# An antibody Fv against an excisionase-family DNA binding protein

The target was the DNA binding domain protein, excisionase family, from Ktedonobacter racemifer DSM 44963.

Target sequence: MKRRTLTAQDEPPHPPIQLQPLLIDVDTVAVVLSMGRTKVYELIAREELPVLRFGKAVRVYLPELQAWIVRRIQSERDLIA

Starting Fv, numbered sequentially along each chain: VH: QVQLQESGPGLVKPSETLSVTCTVSGGSVSSTNVLEGWIRQPPGKGLEWIGSIFNGGSTNYNPSLKSRVTISVDTSKNQFSLKLSSVTAADTAVYYCARMELIEDEEEGILVFGGFPHWGQGTLVTVSS VL: DIQMTQSPSTLSASVGDSVTITCRASQSVSSKLAWYQQKPGKAPKLLIYKASTLQSGVPSRFSGSGSGTEFTLTISSLQPDDFATYYCQQYLGRYFTFGQGTKLEIK

In silico complex, binder last:
Amino acid sequence: MKRRTLTAQDEPPHPPIQLQPLLIDVDTVAVVLSMGRTKVYELIAREELPVLRFGKAVRVYLPELQAWIVRRIQSERDLIA
Amino acid sequence: QVQLQESGPGLVKPSETLSVTCTVSGGSVSSTNVLEGWIRQPPGKGLEWIGSIFNGGSTNYNPSLKSRVTISVDTSKNQFSLKLSSVTAADTAVYYCARMELIEDEEEGILVFGGFPHWGQGTLVTVSS
Amino acid sequence: DIQMTQSPSTLSASVGDSVTITCRASQSVSSKLAWYQQKPGKAPKLLIYKASTLQSGVPSRFSGSGSGTEFTLTISSLQPDDFATYYCQQYLGRYFTFGQGTKLEIK
Repeated sequence: MKRRTLTAQDEPPHPPIQLQPLLIDVDTVAVVLSMGRTKVYELIAREELPVLRFGKAVRVYLPELQAWIVRRIQSERDLIA
Repeated sequence: QVQLQESGPGLVKPSETLSVTCTVSGGSVSSTNVLEGWIRQPPGKGLEWIGSIFNGGSTNYNPSLKSRVTISVDTSKNQFSLKLSSVTAADTAVYYCARMELIEDEEEGILVFGGFPHWGQGTLVTVSS
Repeated sequence: DIQMTQSPSTLSASVGDSVTITCRASQSVSSKLAWYQQKPGKAPKLLIYKASTLQSGVPSRFSGSGSGTEFTLTISSLQPDDFATYYCQQYLGRYFTFGQGTKLEIK
């Protein structure tokens, strides 16, 4: 996980990073997952897709979505094997 | 600046597979914030979105074409490709590749797609006996 | 499937005129709509995204408005370079669709 690796890694020198959002909305999640919006909302309702909630707004942390995809692929292989 | 260049066969016979390739320069074909797409335009007609690939992995295809469409990436050549199977004369068109990156929506503080700012020049593919 | 319908299909105007092109969606696309300009033999050029945000490098005489199902592209003080075909495109969710196009011709 990203917190485990905060130490011991050198990053190249770069200018001060402006804070950029890494959050996406459900419409963008639908593109990334190749799923309909309804199925994305179903995953959210079943708490299978990790989300952040800000009032009524639902946001997904893009790096976490990518990690979730990897975990889902591994789970599918374990079920088939 | 990112640039896109299509290459295609020019002529394809009915029932065969149409294949078009887009070469990306000035950027990586596979990157965490990138959506690459294929759009076609029959001569004298409008634009039709064929499909897209996100980050070199997840694909979405126009439902009217989806059983015939495959989009893939070759990272070693920095290319992405379209294959359209079982073609007919109705598939005669100029084929464009296009690319966008997720951009900041400052109003909502999230990353969104915002249309395709990068296009290739287009390549005509004719389906004829 | 979200259908996008443009009107008019063809529009005649003179240099200096202001024109408006309309795009209607079969269901709400929120503000997830783009406008493109295309000249004969050329690829489309992105003008506007998010219904009203001007793409970098596009002249300010182009403007977009609308949300939900009704959208407009307005071109004020037409220049000779503006005579082209214009397309709207929705990008709500994972499937994208273009309108059928509006050809803007010199009167």

All structures and binding outcomes described here were predicted by a model, and none was measured.

## The light-chain loops

The first round, light R94Y in CDR-L3, was predicted to destabilize the complex. In the parent, the best design so far, the arginine hydrogen-bonded to the backbone of target S34 and M35 and lay along the loop from S34 to G36. The variant could not be placed reliably. A rigid ring probably could not reproduce arginine's reach toward backbone carbonyls.

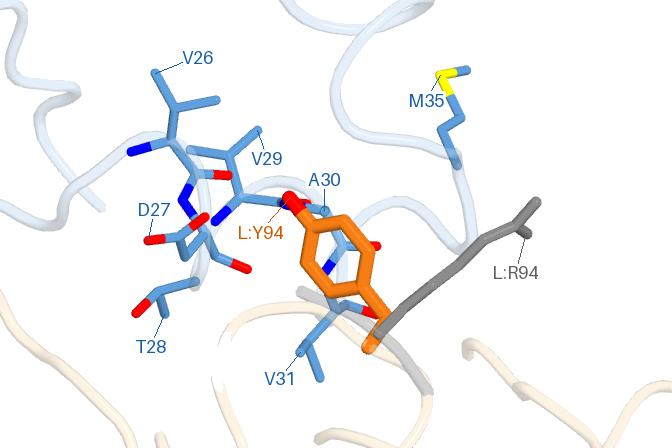
Light R94Y is overlaid on the parent's pose near target A30, V31 and M35, with the old side chain gray, the new one orange and target residues blue. Each close-up shows one of several predicted models, with close polar atoms joined by dashes; the description keeps to bonds found in a majority of the models.

Light K32L, in CDR-L1, was expected to hurt. The lysine had formed salt bridges with target D25 and D27, which an uncharged leucine could not make. No dependable pose emerged, but the result suggested that this acidic patch favored a positive partner.

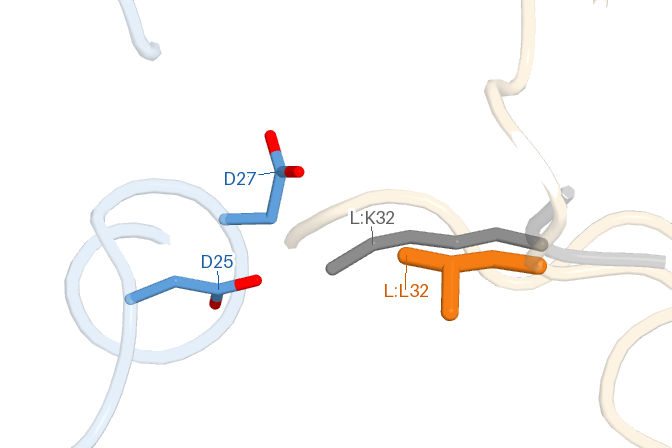
Light K32L is overlaid on the parent's pose beside target D25 and D27.

With light R94S, the design was predicted to bind more weakly, and its position on the target was uncertain. Serine was polar, but probably too short to reach the backbone of target S34 and M35 as arginine had.

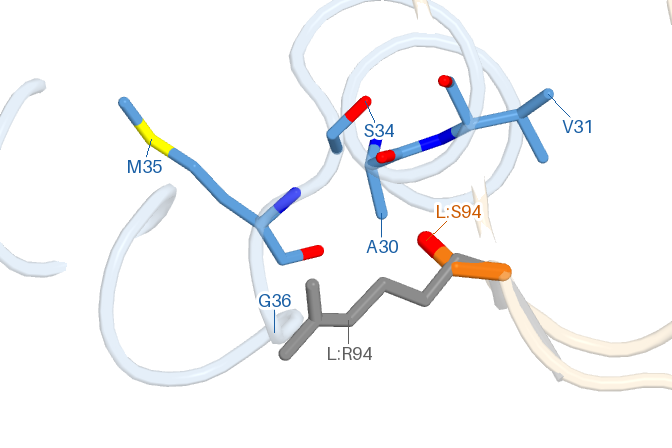
Light R94S is shown on the parent's pose near target S34, M35 and G36.

## CDR-H3 and CDR-L3

Heavy L111E, in CDR-H3, was inferior by the score. The leucine had rested against target P21 while its backbone hydrogen-bonded to that of target L23. The variant's contacts were unresolved, though placing a charge against this largely nonpolar stretch plausibly carried a desolvation cost.

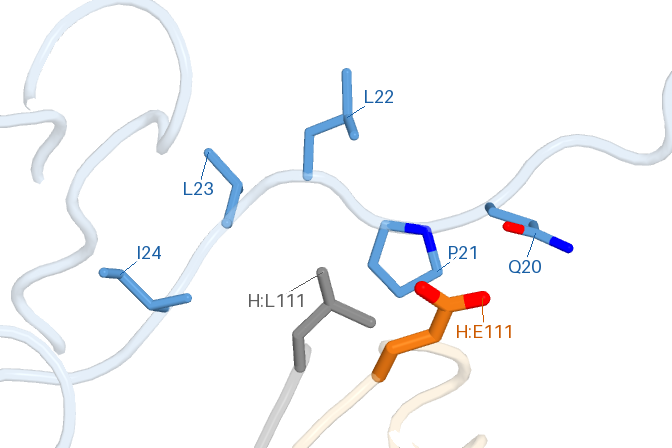
Heavy L111E is overlaid on the parent's pose along target Q20 to I24.

Light G93Q left predicted binding about the same. Glycine had only grazed target D27, A30, V31 and R37, whereas glutamine packed against R37. Elsewhere, heavy S58 gained a hydrogen bond to target S34 and light F96 met target V31. However, heavy N60 lost its bond to the target V31 backbone, and light K32 lost its packing and salt bridge with target D27. Gains and losses may have cancelled, and the parent kept glycine.

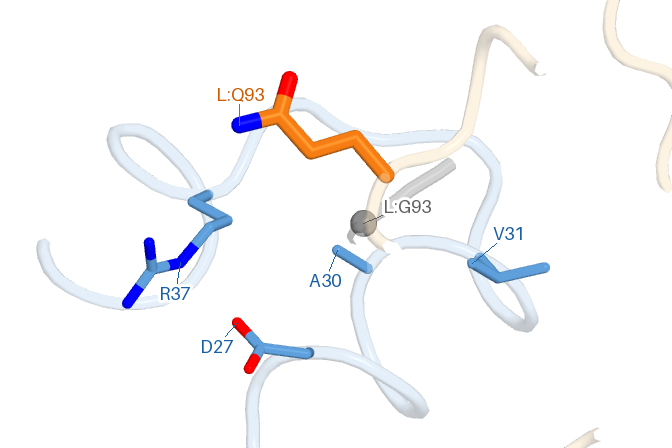
Light G93Q is shown with target D27, A30, V31 and R37.

The substitution heavy F113H was predicted to destabilize the complex. Phenylalanine had covered target T28 and V31, and the variant gave no trustworthy pose. The smaller, more polar histidine was probably a poorer match for their methyl groups.

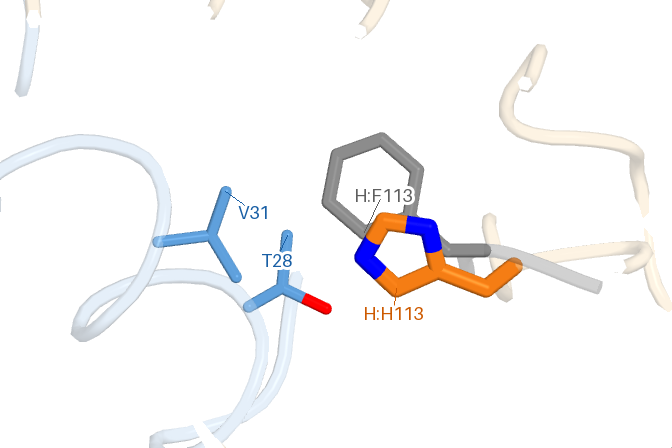
Heavy F113H is placed on the parent's pose beside target T28 and V31.

Heavy L102R was also expected to hurt. Leucine had made only glancing contact with target T28 and L62, and the variant could not be positioned with confidence, so contacts explained little. A long, charged side chain may have fitted badly there or disturbed CDR-H3.

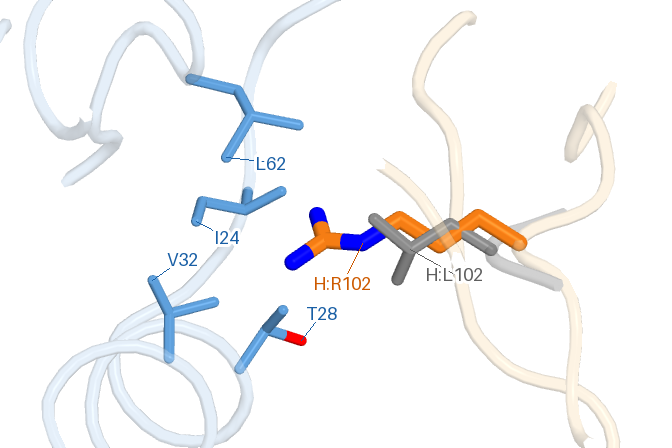
Heavy L102R is overlaid on the parent's pose among target I24, T28, V32 and L62.

Light R94G was inferior by the score. It removed the side chain that had engaged target S34 to G36, and no reliable pose remained. With tyrosine, serine and glycine all falling short, the simplest inference was that arginine's combination of length, charge and hydrogen-bond donors mattered.

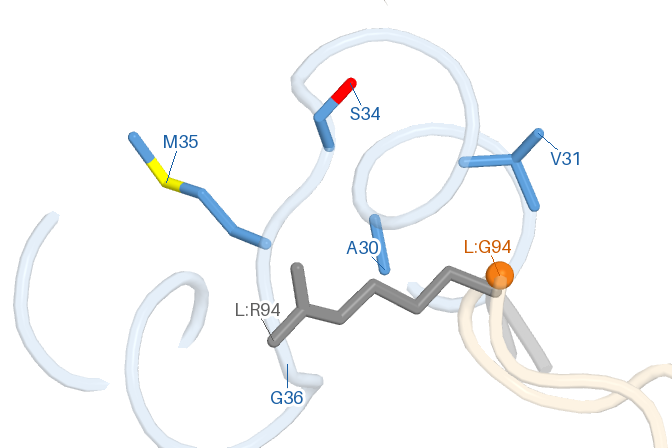
Light R94G is shown near target S34, M35 and G36.

The light G93Y variant was predicted to bind more weakly, so the starting design remained the parent. The new contacts were uncertain. Because glutamine had been tolerated, the space beside target D27 and R37 perhaps admitted a flexible side chain more readily than a bulky ring.

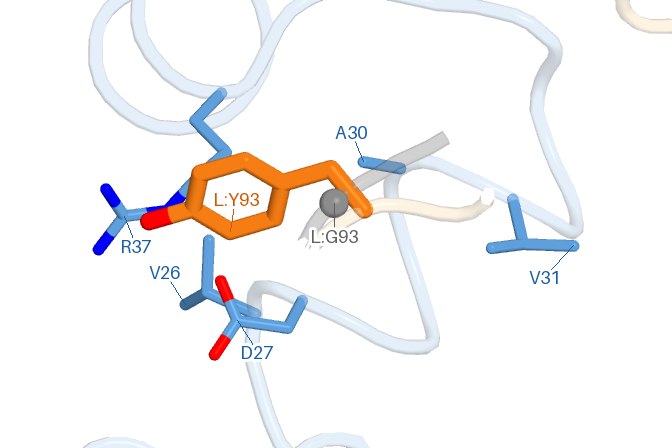
Light G93Y is overlaid on the parent's pose near target D27, A30, V31 and R37.

## CDR-H3 and the target loop around P21

Heavy E104Y was predicted to stabilize the complex and was carried forward. Both side chains packed against target P21, so the difference probably lay in the quality of that contact. Aromatic faces generally pair well with proline rings, which offer a carboxylate little in return for lost water.

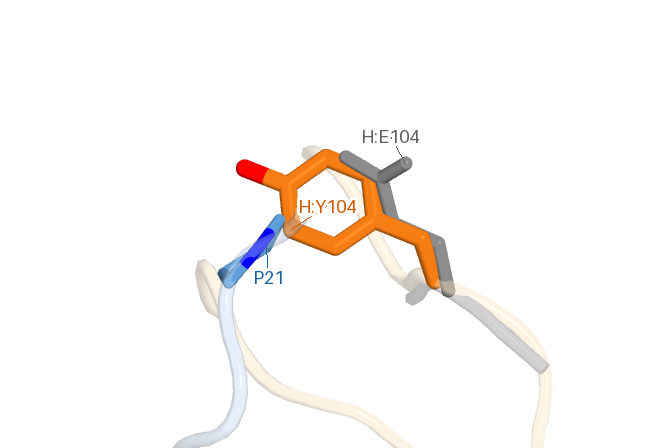
Heavy E104Y is shown beside target P21.

Added to that parent, heavy L111Y was expected to help and was also kept. The leucine had by now settled against target L22. Tyrosine spanned both P21 and L22 and preserved the backbone bond to target L23, suggesting that its broader surface suited this loop. Heavy E108 also gained a backbone hydrogen bond to target R59, while heavy Y104 gave up its contact with target P21.

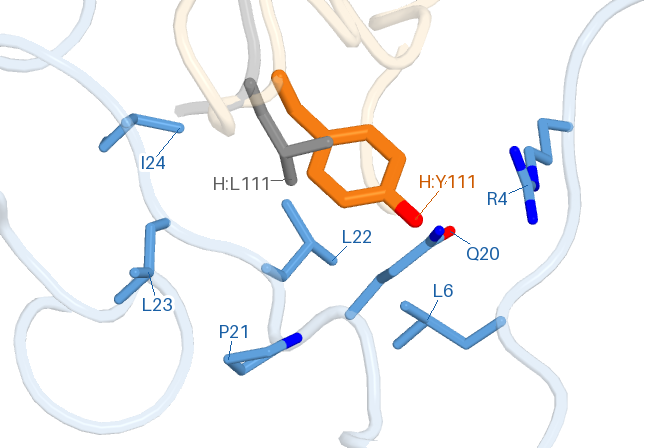
Heavy L111Y is shown along target Q20 to I24, with target R4 and L6 also drawn.

## CDR-H2 and CDR-H3

Heavy S58M, in CDR-H2, was about level by the score and was not adopted. Serine's hydrogen bond to the target V32 backbone gave way to methionine packing against target L33. Heavy N60 gained a hydrogen bond to target S34, but heavy E108 lost its backbone bond to target R59, and light R94 lost contact with target V31. The exchange appeared roughly even.

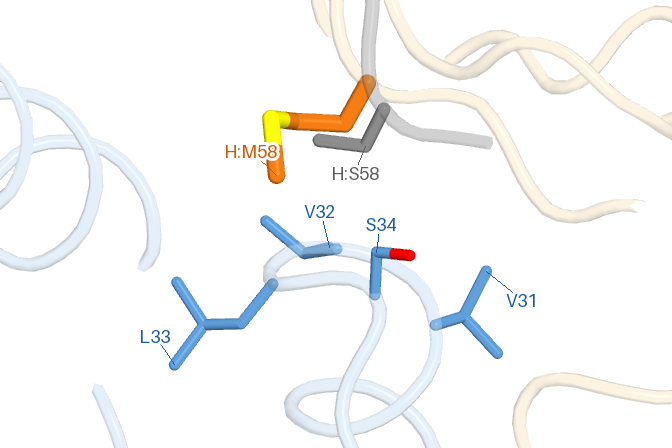
Heavy S58M is shown with target V31 to S34.

The reversion heavy Y104E was predicted to destabilize the complex greatly, and tyrosine stayed. In this parent the ring lay against target Q20, whereas glutamate found no lasting target contact. Tyrosine had thus been preferred with either leucine or tyrosine at heavy 111, although the lost contact alone did not clearly explain so large a drop.

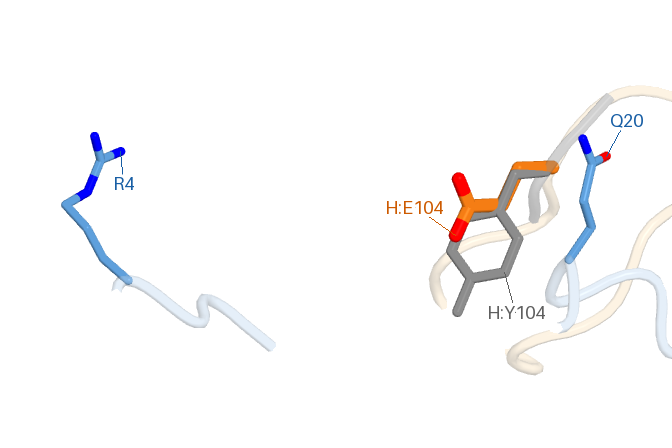
Heavy Y104E is shown near target R4 and Q20.

With heavy F54Y, in CDR-H2, the design was predicted to bind more tightly and became the parent. The ring stayed against target V32 and the residue gained a hydrogen bond to target Q66, presumably through its new hydroxyl. That added bond was a likely source of the benefit, though other contacts shifted too. Light G93 gained a backbone hydrogen bond to target D27, light R94 met target A30, and heavy F113 lost contact with target V31.

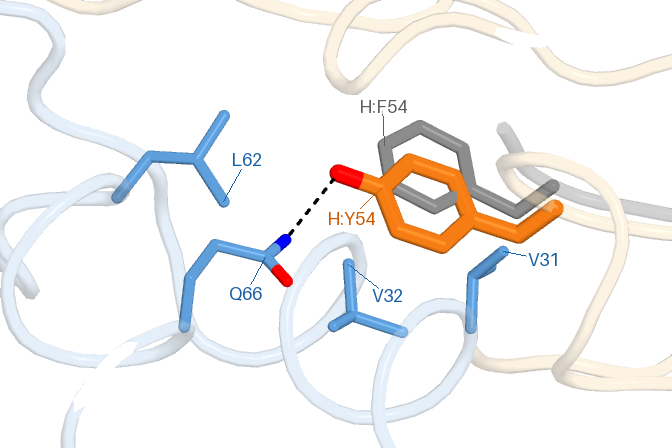
Heavy F54Y is shown with target V31, V32, L62 and Q66.

Heavy L102I was inferior by the score and was dropped. Leucine had brushed target T28 and L62, and isoleucine only brushed target I24, so contacts again gave no clear explanation. Since both arginine and a nonpolar isomer had fared worse, leucine's particular shape may have supported CDR-H3.

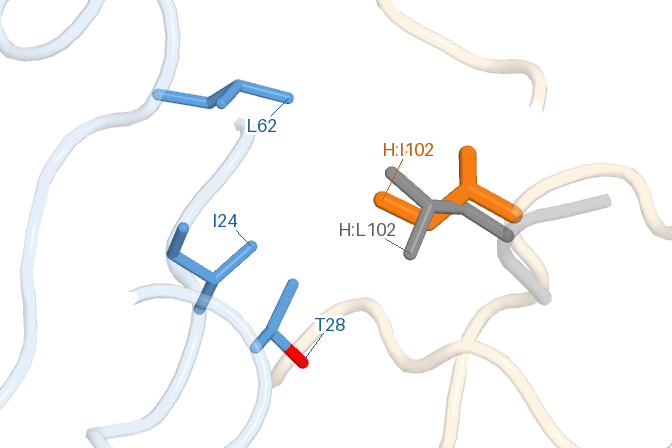
Heavy L102I is shown among target I24, T28 and L62.

The reversion heavy Y111L was expected to hurt, leaving the parent unchanged. Leucine retained the packing against target P21 and L22 and the backbone bond to L23, but lost tyrosine's packing against target Q20 and its hydrogen bond to that backbone. Heavy Y104 also moved from target Q20 to P21. Tyrosine's extra reach and hydroxyl probably accounted for its advantage in this parent.

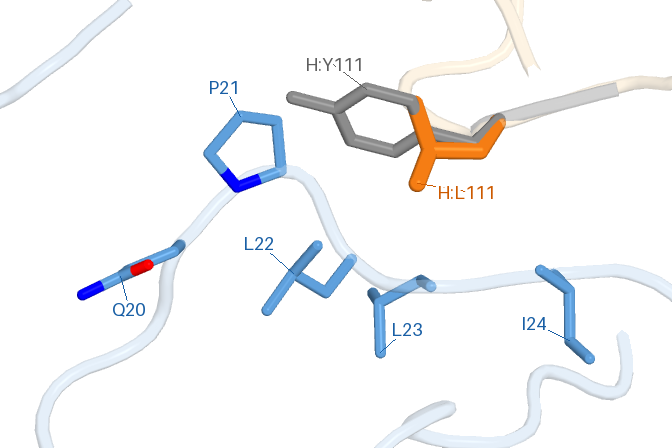
Heavy Y111L is shown along target Q20 to I24.

## The whole interface

The best design carried heavy F54Y/E104Y/L111Y and an unchanged light chain. It was far superior to the start by the score, and its interface was predicted with moderate confidence.

Final sequence: VH: QVQLQESGPGLVKPSETLSVTCTVSGGSVSSTNVLEGWIRQPPGKGLEWIGSIYNGGSTNYNPSLKSRVTISVDTSKNQFSLKLSSVTAADTAVYYCARMELIYDEEEGIYVFGGFPHWGQGTLVTVSS VL: DIQMTQSPSTLSASVGDSVTITCRASQSVSSKLAWYQQKPGKAPKLLIYKASTLQSGVPSRFSGSGSGTEFTLTISSLQPDDFATYYCQQYLGRYFTFGQGTKLEIK

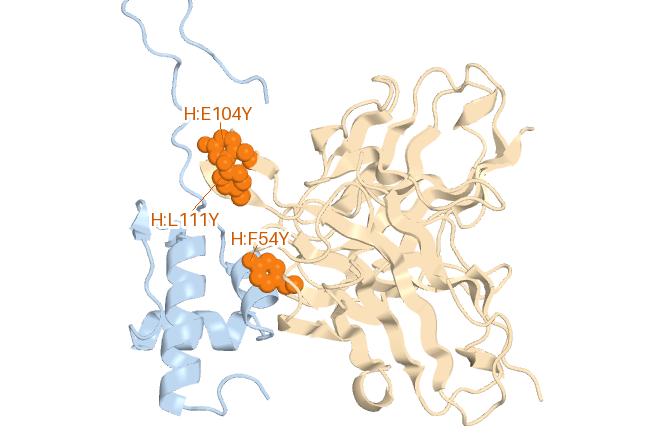
The final complex is shown with the target pale blue, the binder pale orange and the side chains of heavy F54Y/E104Y/L111Y as orange spheres.

The predictions favored tyrosines at heavy 104 and 111 against the target's Q20 to L22 stretch, with heavy 111 pairing backbone to backbone with target L23. Along the target's helix, they favored phenylalanine at heavy 113 against T28, and a tyrosine at heavy 54 that covered V32 while reaching Q66. On the light chain, they favored long, positive side chains: K32 for target D25 and D27, and R94 for the target loop around S34. Heavy E108 and I110 near target R59, heavy T59 and N60 near target S34, and light L92 near target D27 also formed part of the modelled interface, but were never varied.

Heavy 58 tolerated methionine and light 93 tolerated glutamine, neither with a predicted gain. The changes to avoid, by these predictions, were glutamate at heavy 104 or 111, histidine at heavy 113, a bulky ring at light 93, and loss of the basic side chain at light 32 or 94. Heavy 102 was best left as leucine, even though it made little contact with the target.